A lone tryptophan stands out in the binding site on TsaE, a tRNA threonylcarbamoyladenosine biosynthesis protein from Gammaproteobacteria. It lies in a helical stretch that combines with neighboring strands and loops to form the surface facing a 63-residue minibinder.

Target sequence: MKKYLPSTEATEQFGAALWTLLPEKGVIFLQGDLGMGKTTLVRGFLRASGFKGAVKSPTFTLVEEYTLGERKIFHFDLYRLNDPEELEWIGIRDYFEQNCLCFIEWAERGTGFLPQPELIISLTAEGLGRNIRFNTVSHD

Starting binder sequence: MSSELEELRRLLRARLKIMFGDDADDEEAIERFAEVMAKRMLEDPGWRDSLRKLREALKAAAQ

Computed backbone of the complex, before any changes:
Amino acid sequence: MKKYLPSTEATEQFGAALWTLLPEKGVIFLQGDLGMGKTTLVRGFLRASGFKGAVKSPTFTLVEEYTLGERKIFHFDLYRLNDPEELEWIGIRDYFEQNCLCFIEWAERGTGFLPQPELIISLTAEGLGRNIRFNTVSHD
Amino acid sequence: MSSELEELRRLLRARLKIMFGDDADDEEAIERFAEVMAKRMLEDPGWRDSLRKLREALKAAAQ
């Protein structure tokens, strides 16, 4: 299933809608080229949660952490990952054991070291806007 | 199928319809995603608070 997002505001509003859809714990893969609105989507999600701080792209930091009372949201970007084994060096398994929801951009860079996602979300260019898709995740 | 699974599937389907609209071409895809997501979410014992949150959000959206 697919929806056209004509603007950054529409992308953020769609992200806000994810707050009531996504589980409190699990992994979400975000797919799309650089600049397709993946961080904007996460910003919308966090705004809906009541988070008031800055929402920054994790491209250079690998991970950004957001605390929402007793819950945590982690936003990873693996774009700069050279070797998937680097995920073991940072102890990424400890993140997945927490009561947290993890958004992971460029998850293919971490192949073999990531859990199966609950949902894969794709953003692609269409004209001046973006198409957002939910992709089926096979667990069997 | 458990009543918890059916409730979660129904709530997810309703939310997905709001997010993606009522396009007939999307209906089967929405149902399939709701089923897959509900099964996965029910397997995680931490899901009860998320169900309550989903119900509350659907009530607010229907105002």
């Amino acid at each position: 299933m697919k929806k056209y997002l004509p603007s950054t505001e529409a992308t953020e509003q769609f992200g806000a809608a994810l707050w009531t859809l996504l589980p409190e714990k699990g992994v979400i893969f975000l797919q799309g080229d650089l600049g397709m609105g993946k961080t904007t989507l996460v910003r919308g999600f966090l705004r809906a949660s009541g988070f008031k701080g800055a929402v920054k792209s994790p491209t250079f930091t690998l991970v950004e952490e957001y605390t929402l009372g007793e819950r945590k949201i982690f936003h990873f970007d693996l774009y700069r990952l050279n070797d998937p084994e680097e995920l073991e060096w940072i102890g990424i398994r400890d993140y997945f054991e927490q009561n947290c929801l993890c958004f992971i951009e460029w998850a293919e860079r971490g192949t073999g070291f990531l859990p199966q996602p609950e949902l894969i979300i794709s953003l692609t260019a269409e004209g001046l806007g973006r198409n957002i898709r939910f992709n089926t995740v096979s667990h069997d | 199928m458990s009543s918890e699974l059916e409730e979660l599937r129904r709530l997810l389907r309703a939310r997905l319809k709001i997010m993606f609209g009522d396009d007939a071409d999307d209906e089967e895809a929405i149902e399939r995603f709701a089923e897959v997501m509900a099964k996965r979410m029910l397997e995680d014992p931490g899901w009860r608070d998320s169900l309550r949150k989903l119900r509350e959000a659907l009530k607010a959206a229907a105002q």

All structures and all shifts in binding described here are computed, and none has been checked by experiment.

In the starting design, binder helix 1 lies against target Phe14, Ala17, Leu21, Phe134 and the target's N-terminus. Helix 2 reaches target Glu118, Leu119 and Thr136, while helix 3 meets target Trp19, Thr20, Leu22 and Pro23. Each trial starts from, and is compared with, the best design so far.

## Trial 1: M41I

M41I, in binder helix 2, gives a large predicted gain and is carried forward. Methionine only grazes target Leu21, whereas isoleucine rests against target Pro23. Binder Met37 and Arg40 also gain contact with that proline, although binder Arg15 loses its hold on target Ala17. The compact, branched side chain probably seats helix 2 better against the nonpolar proline ring.

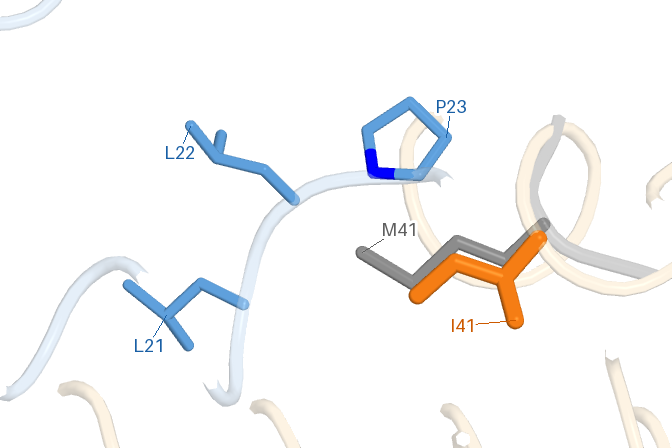
M41I is shown near target Leu21, Leu22 and Pro23 (blue), with the old side chain (gray) overlaid on the pose of the new one (orange). Dashes in these pictures mark polar contacts in a single prediction; a bond that most other predictions lack is treated as absent in the text.

## Trial 2: K53R

K53R, in helix 3, is predicted to be harmless but brings no gain, so lysine stays. Both side chains lie against target Trp19 and hold a positive charge near target Arg71, leaving the local chemistry much the same.

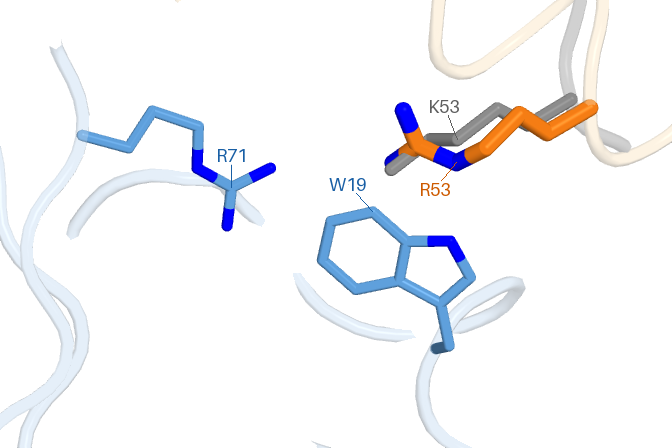
K53R is shown with target Trp19 and Arg71.

## Trial 3: L54N

The calculation strongly disfavors L54N, in helix 3, and it is dropped. Leucine only brushes target Thr20, and the variant cannot be placed reliably on the target, so contacts do not explain the loss. Leucine may support the binder's own helix packing in a way that polar asparagine cannot.

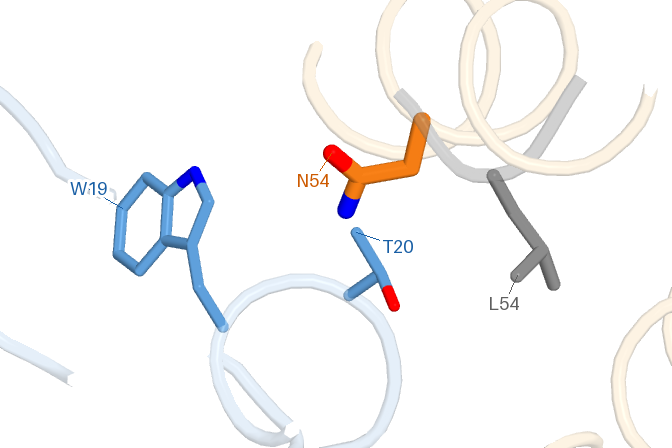
L54N is overlaid on the earlier pose, beside target Trp19 and Thr20.

## Trial 4: F20T

With F20T in helix 1, the binder is predicted to bind more weakly, and phenylalanine stays. Its ring spans target Met1, Lys2, Lys3, Phe14 and Phe134. Threonine reaches only the last of these, and the binder shifts. A small polar side chain seems unable to fill this broad, partly aromatic patch.

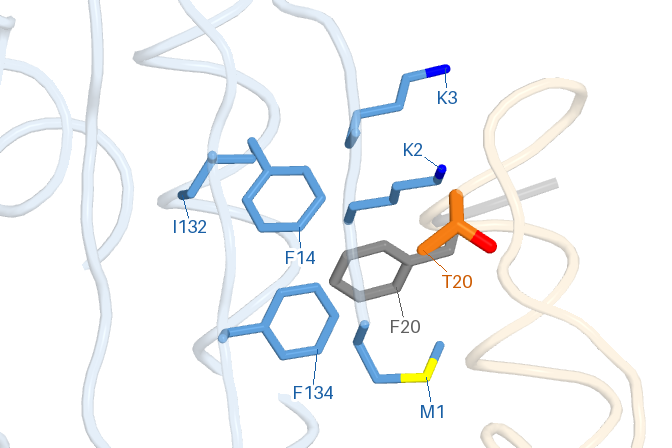
F20T is shown among target Met1, Lys2, Lys3, Phe14 and Phe134.

## Trial 5: L16N

L16N, in helix 1, is neutral in the calculation and is not kept. Asparagine retains leucine's contact with target Met1 but loses target Leu21, which binder Phe33 now touches. That exchange may offset the lost nonpolar surface.

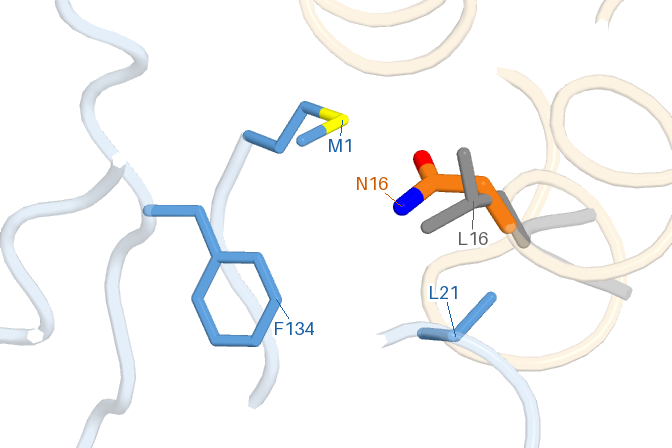
L16N is shown with target Met1, Leu21 and Phe134.

## Trial 6: K53H

K53H, in helix 3, leaves predicted binding about the same and is set aside. Histidine removes the like-charge pairing with target Arg71 but gives up most of the contact with target Trp19. These effects may cancel, or both may be minor.

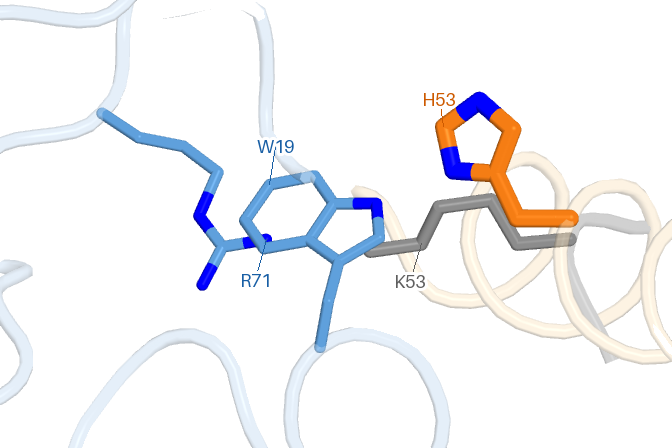
K53H is shown beside target Trp19 and Arg71.

## Trial 7: D26S, A29S and F33D

D26S, in the loop after helix 1, with A29S and F33D in helix 2, produces a large predicted loss, and none is kept. Binder Ser26 lets go of target Met1, while binder Ser29 hydrogen-bonds to that residue's backbone. Binder Asp33 hydrogen-bonds to target Thr136 but lacks the phenylalanine's contacts with target Leu119 and Phe134, and the pose moves. Placing a charge on this hydrophobic surface is a plausible cause, though the trial does not isolate it.

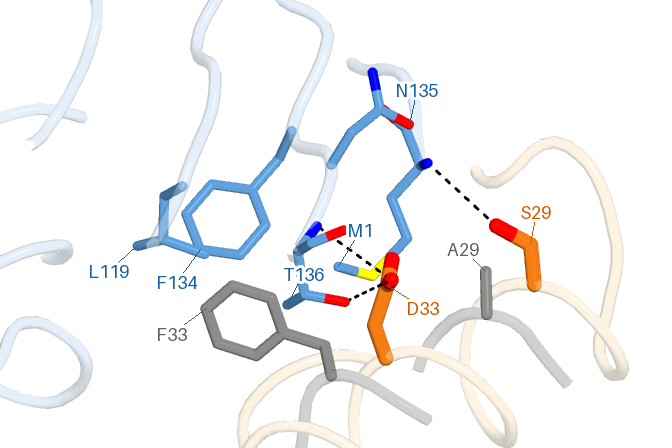
F33D and A29S are shown with target Met1, Leu119, Phe134 and Thr136.

## Trial 8: R15Y

R15Y, in helix 1, is predicted to be helpful and joins the best design so far. Arginine hydrogen-bonds to target Thr20 and touches Leu21. Tyrosine gives up that bond and lies across target Ala17, Thr20 and Leu21. This largely nonpolar helical face appears to suit a flat ring better than a flexible, charged chain.

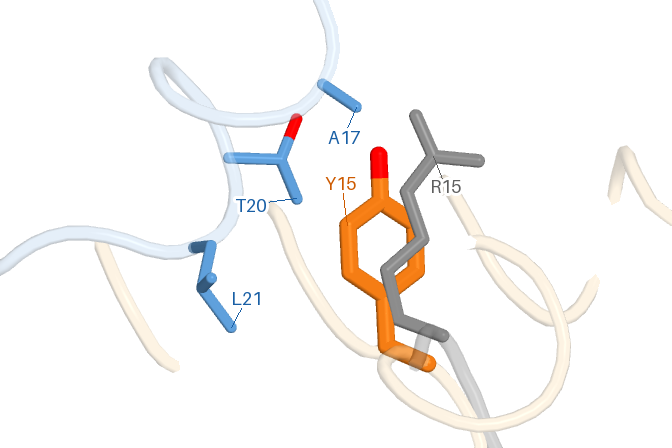
R15Y is shown against target Ala17, Thr20 and Leu21.

## Trial 9: F20H, R32F and D44H

Together, F20H in helix 1, R32F in helix 2 and D44H in the following loop are predicted to be very harmful and are discarded. The variant has no dependable pose. Beforehand, binder Phe20 covers the patch around target Phe14, binder Asp44 hydrogen-bonds to the backbone of target Glu24 and Lys25, and binder Arg32 has no stable contact. Disturbing either of the first two could account for the loss.

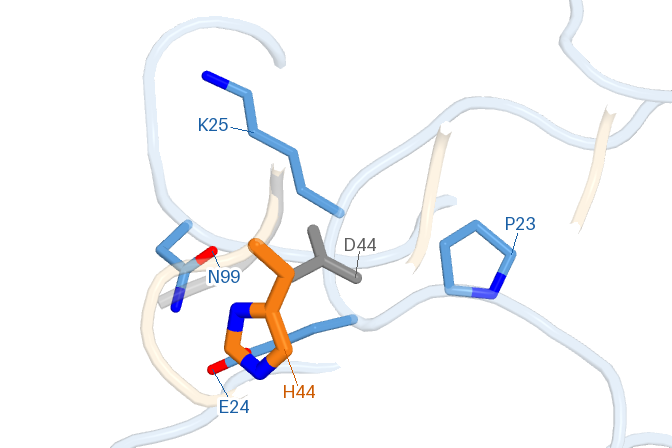
D44H is overlaid on the earlier pose, near target Pro23, Glu24, Lys25 and Asn99.

## Trial 10: F20Y, D26E and K53M

The combination of F20Y, D26E and K53M is disfavored by the calculation and is not kept. Binder Tyr20 retains target Lys3, Phe14 and Phe134 but loses Met1 and Lys2, while binder Glu26 still touches target Met1. Binder Met53 stays on target Trp19 without lysine's hydrogen bond to its backbone. These lost contacts may matter, but no single change can be blamed.

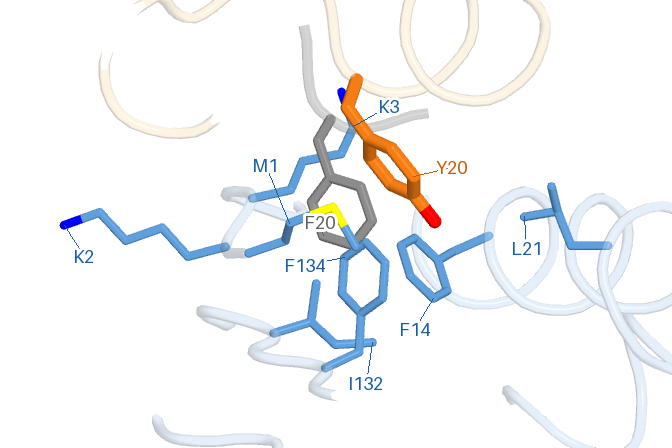
F20Y is shown with target Met1, Lys2, Lys3, Phe14 and Phe134.

## Trial 11: L16R

L16R, in helix 1, is predicted to be harmless, and the best design so far stands. Arginine leans on target Phe134 in place of Met1 and Leu21. Since asparagine is also tolerated, this position seems to depend little on side-chain type.

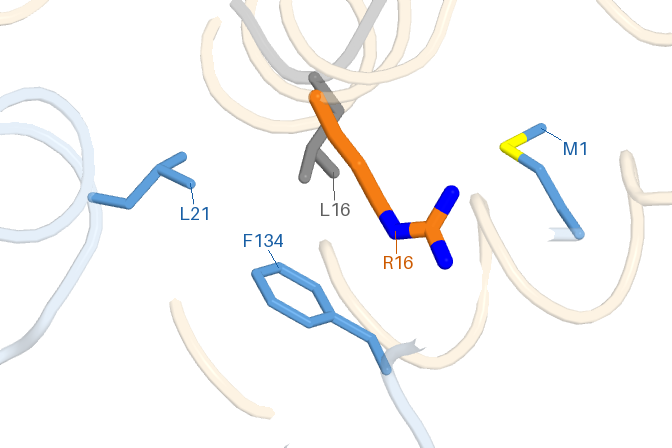
L16R is shown near target Met1, Leu21 and Phe134.

## Trial 12: M19W, F20I and I41Y

M19W and F20I in helix 1, with I41Y in helix 2, give a predicted loss and are dropped. Binder Trp19 leaves target Phe14 and Leu21, gaining Gln13 and a backbone hydrogen bond to Lys3. Binder Ile20 loses target Met1 through Lys3. Binder Tyr41 keeps target Pro23 and adds hydrogen bonds to the backbone of Thr20 and Leu22. Poorer packing by helix 1 may outweigh the new bonds, though the effects cannot be separated.

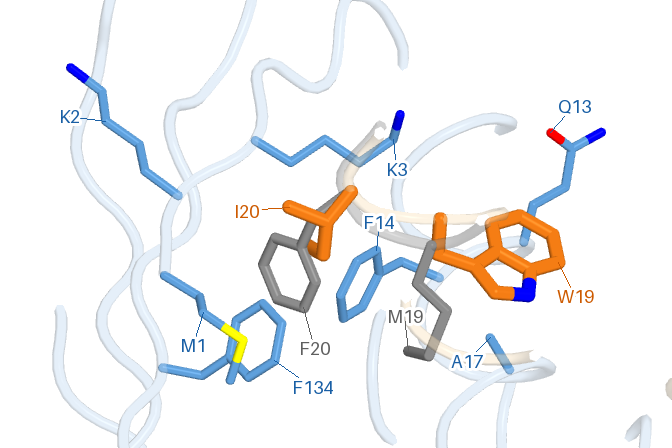
F20I and M19W are shown with target Met1, Lys3, Gln13, Phe14, Ala17 and Phe134.

## Trial 13: M37F

A binder with M37F in helix 2 is predicted to bind more weakly, so methionine stays. The ring contacts target Leu21 and Leu119 instead of Pro23, and binder Tyr15 and Leu16 both lose target Leu21. The rigid ring probably crowds its neighbors where flexible methionine fits among them.

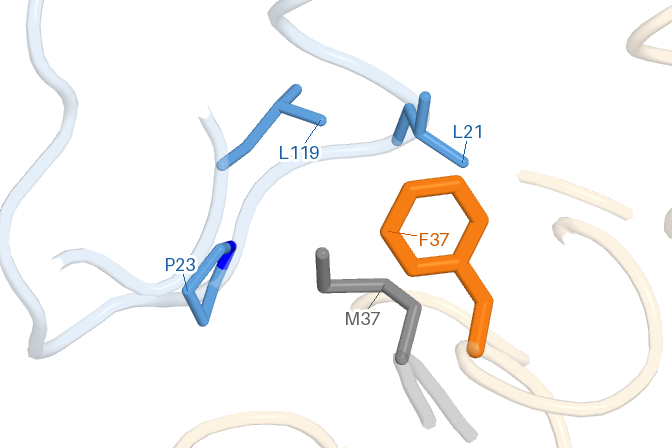
M37F is shown with target Leu21, Pro23 and Leu119.

## Trial 14: D26A

D26A, in the loop after helix 1, makes no appreciable predicted difference and is not adopted. Aspartate rests on target Met1, which alanine hardly reaches, suggesting that this contact contributes little.

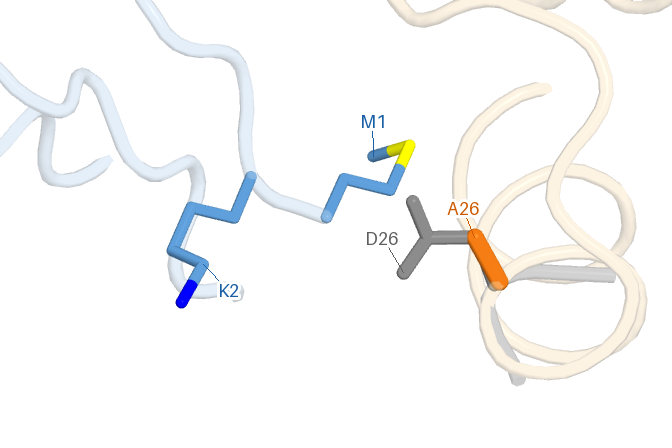
D26A is shown beside target Met1 and Lys2.

## Trial 15: F20M, R40Y and L54W

F20M, R40Y and L54W, one in each helix, are jointly predicted to be harmful and are not kept. Binder Met20 gains a backbone hydrogen bond to target Lys3 but loses Met1, Lys2 and Phe14. Binder Tyr40 trades the salt bridge with target Glu118 for hydrogen bonds to the backbone of Val137 and His139. Binder Trp54 adds contact with target Thr20 and Leu21. The additions may not repay the lost ring and charge pair.

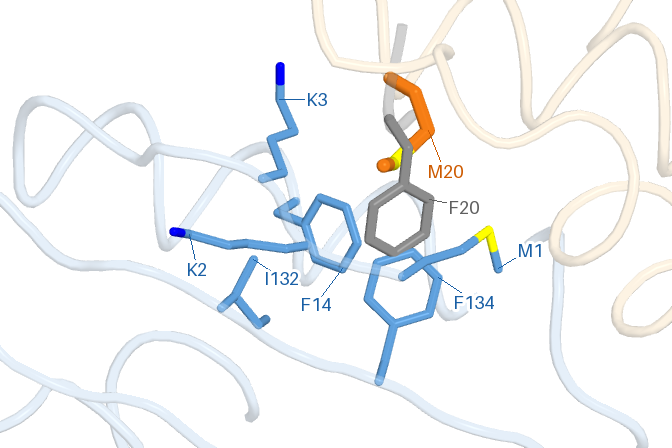
F20M is shown among target Met1, Lys2, Lys3, Phe14 and Phe134.

## Trial 16: M1R, F20Y and R40K

The combination of M1R at the binder's N-terminus, F20Y in helix 1 and R40K in helix 2 is favored by the calculation and carried forward. Binder residue 1 has no lasting target contact before or after. Binder Tyr20 keeps all of phenylalanine's contacts and adds a backbone hydrogen bond to target Lys3, which also gains a salt bridge with binder Asp23. Binder Lys40 preserves the salt bridge with target Glu118, losing a hydrogen bond to the Lys25 backbone but touching Pro23. F20Y also appears in the predicted loss of trial 10, so the credit belongs to the set.

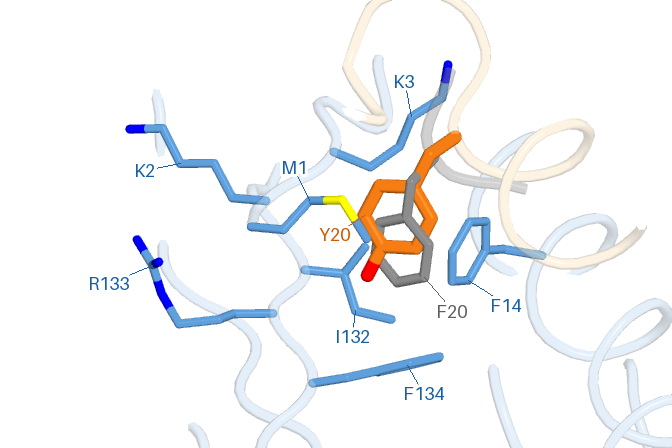
F20Y is shown against target Met1, Lys2, Lys3, Phe14 and Phe134.

## Trial 17: L12I, V36N and K40Q

L12I in helix 1, with V36N and K40Q in helix 2, brings a large predicted loss, and all are discarded. Binder Ile12 nearly loses target Leu21. Binder Asn36 hydrogen-bonds to target Thr136 but lacks valine's contacts with Glu118 and Ser138. Binder Gln40 replaces the salt bridge to target Glu118 with a hydrogen bond to its backbone. Lost charge and lost packing may both contribute.

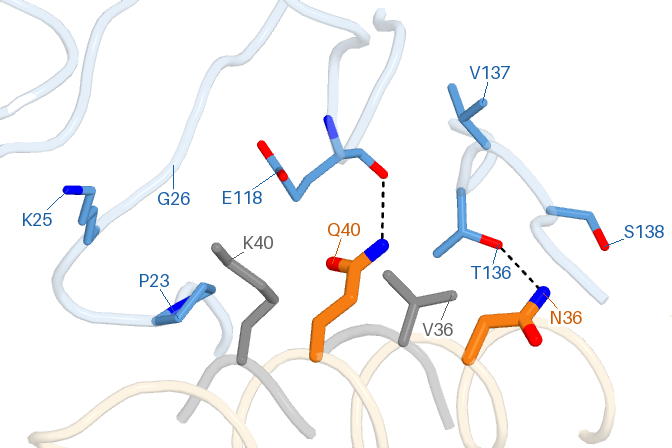
K40Q and V36N are shown with target Pro23, Glu118, Thr136 and Ser138.

## Trial 18: M19A, D44A and L54K

The calculation disfavors M19A, D44A and L54K together, and they are dropped. In helix 1, alanine gives up most of methionine's packing against target Phe14, Ala17 and Leu21. Binder Ala44 loses the hydrogen bonds to the backbone of target Glu24 and Lys25. A new bond from binder Lys54 to the backbone of target Thr20 apparently does not compensate, though each change's share is unknown.

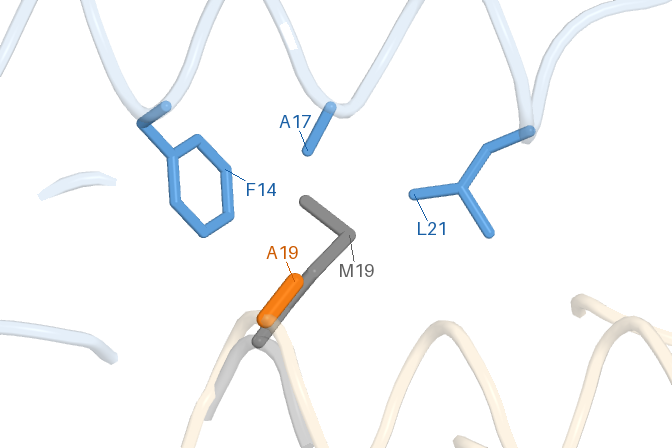
M19A is shown with target Phe14, Ala17 and Leu21.

## What the predictions favor

The best design overall comes from trial 16. It carries M1R, R15Y, F20Y, R40K and M41I, has a confidently modelled interface, and shows a large predicted gain over the start.

Final binder sequence: RSSELEELRRLLRAYLKIMYGDDADDEEAIERFAEVMAKKILEDPGWRDSLRKLREALKAAAQ

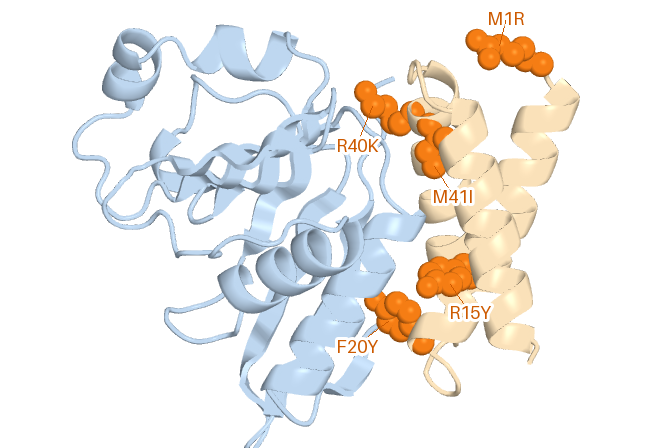
The final complex is shown with the target in pale blue, the binder in pale orange and the changed side chains as orange spheres.

The predictions favor closely fitted nonpolar packing. Single changes support isoleucine at binder position 41 against target Pro23, tyrosine at 15 across target Ala17, Thr20 and Leu21, and flexible methionine at 37. Binder position 20 does best with phenylalanine or tyrosine between the target's N-terminus, Phe14 and Phe134.

Combined changes suggest, less firmly, keeping binder Met19, Phe33 and Val36 for packing, a positive charge at 40 facing target Glu118, and aspartate at 44 for the backbone of target Glu24 and Lys25. Binder positions 16, 26 and 53 tolerate the single changes tried. The predictions disfavor a small polar residue at 20, a bulky ring at 37 and asparagine in place of leucine at 54, as well as sets of changes that gain hydrogen bonds at the expense of hydrophobic packing or the salt bridge to target Glu118.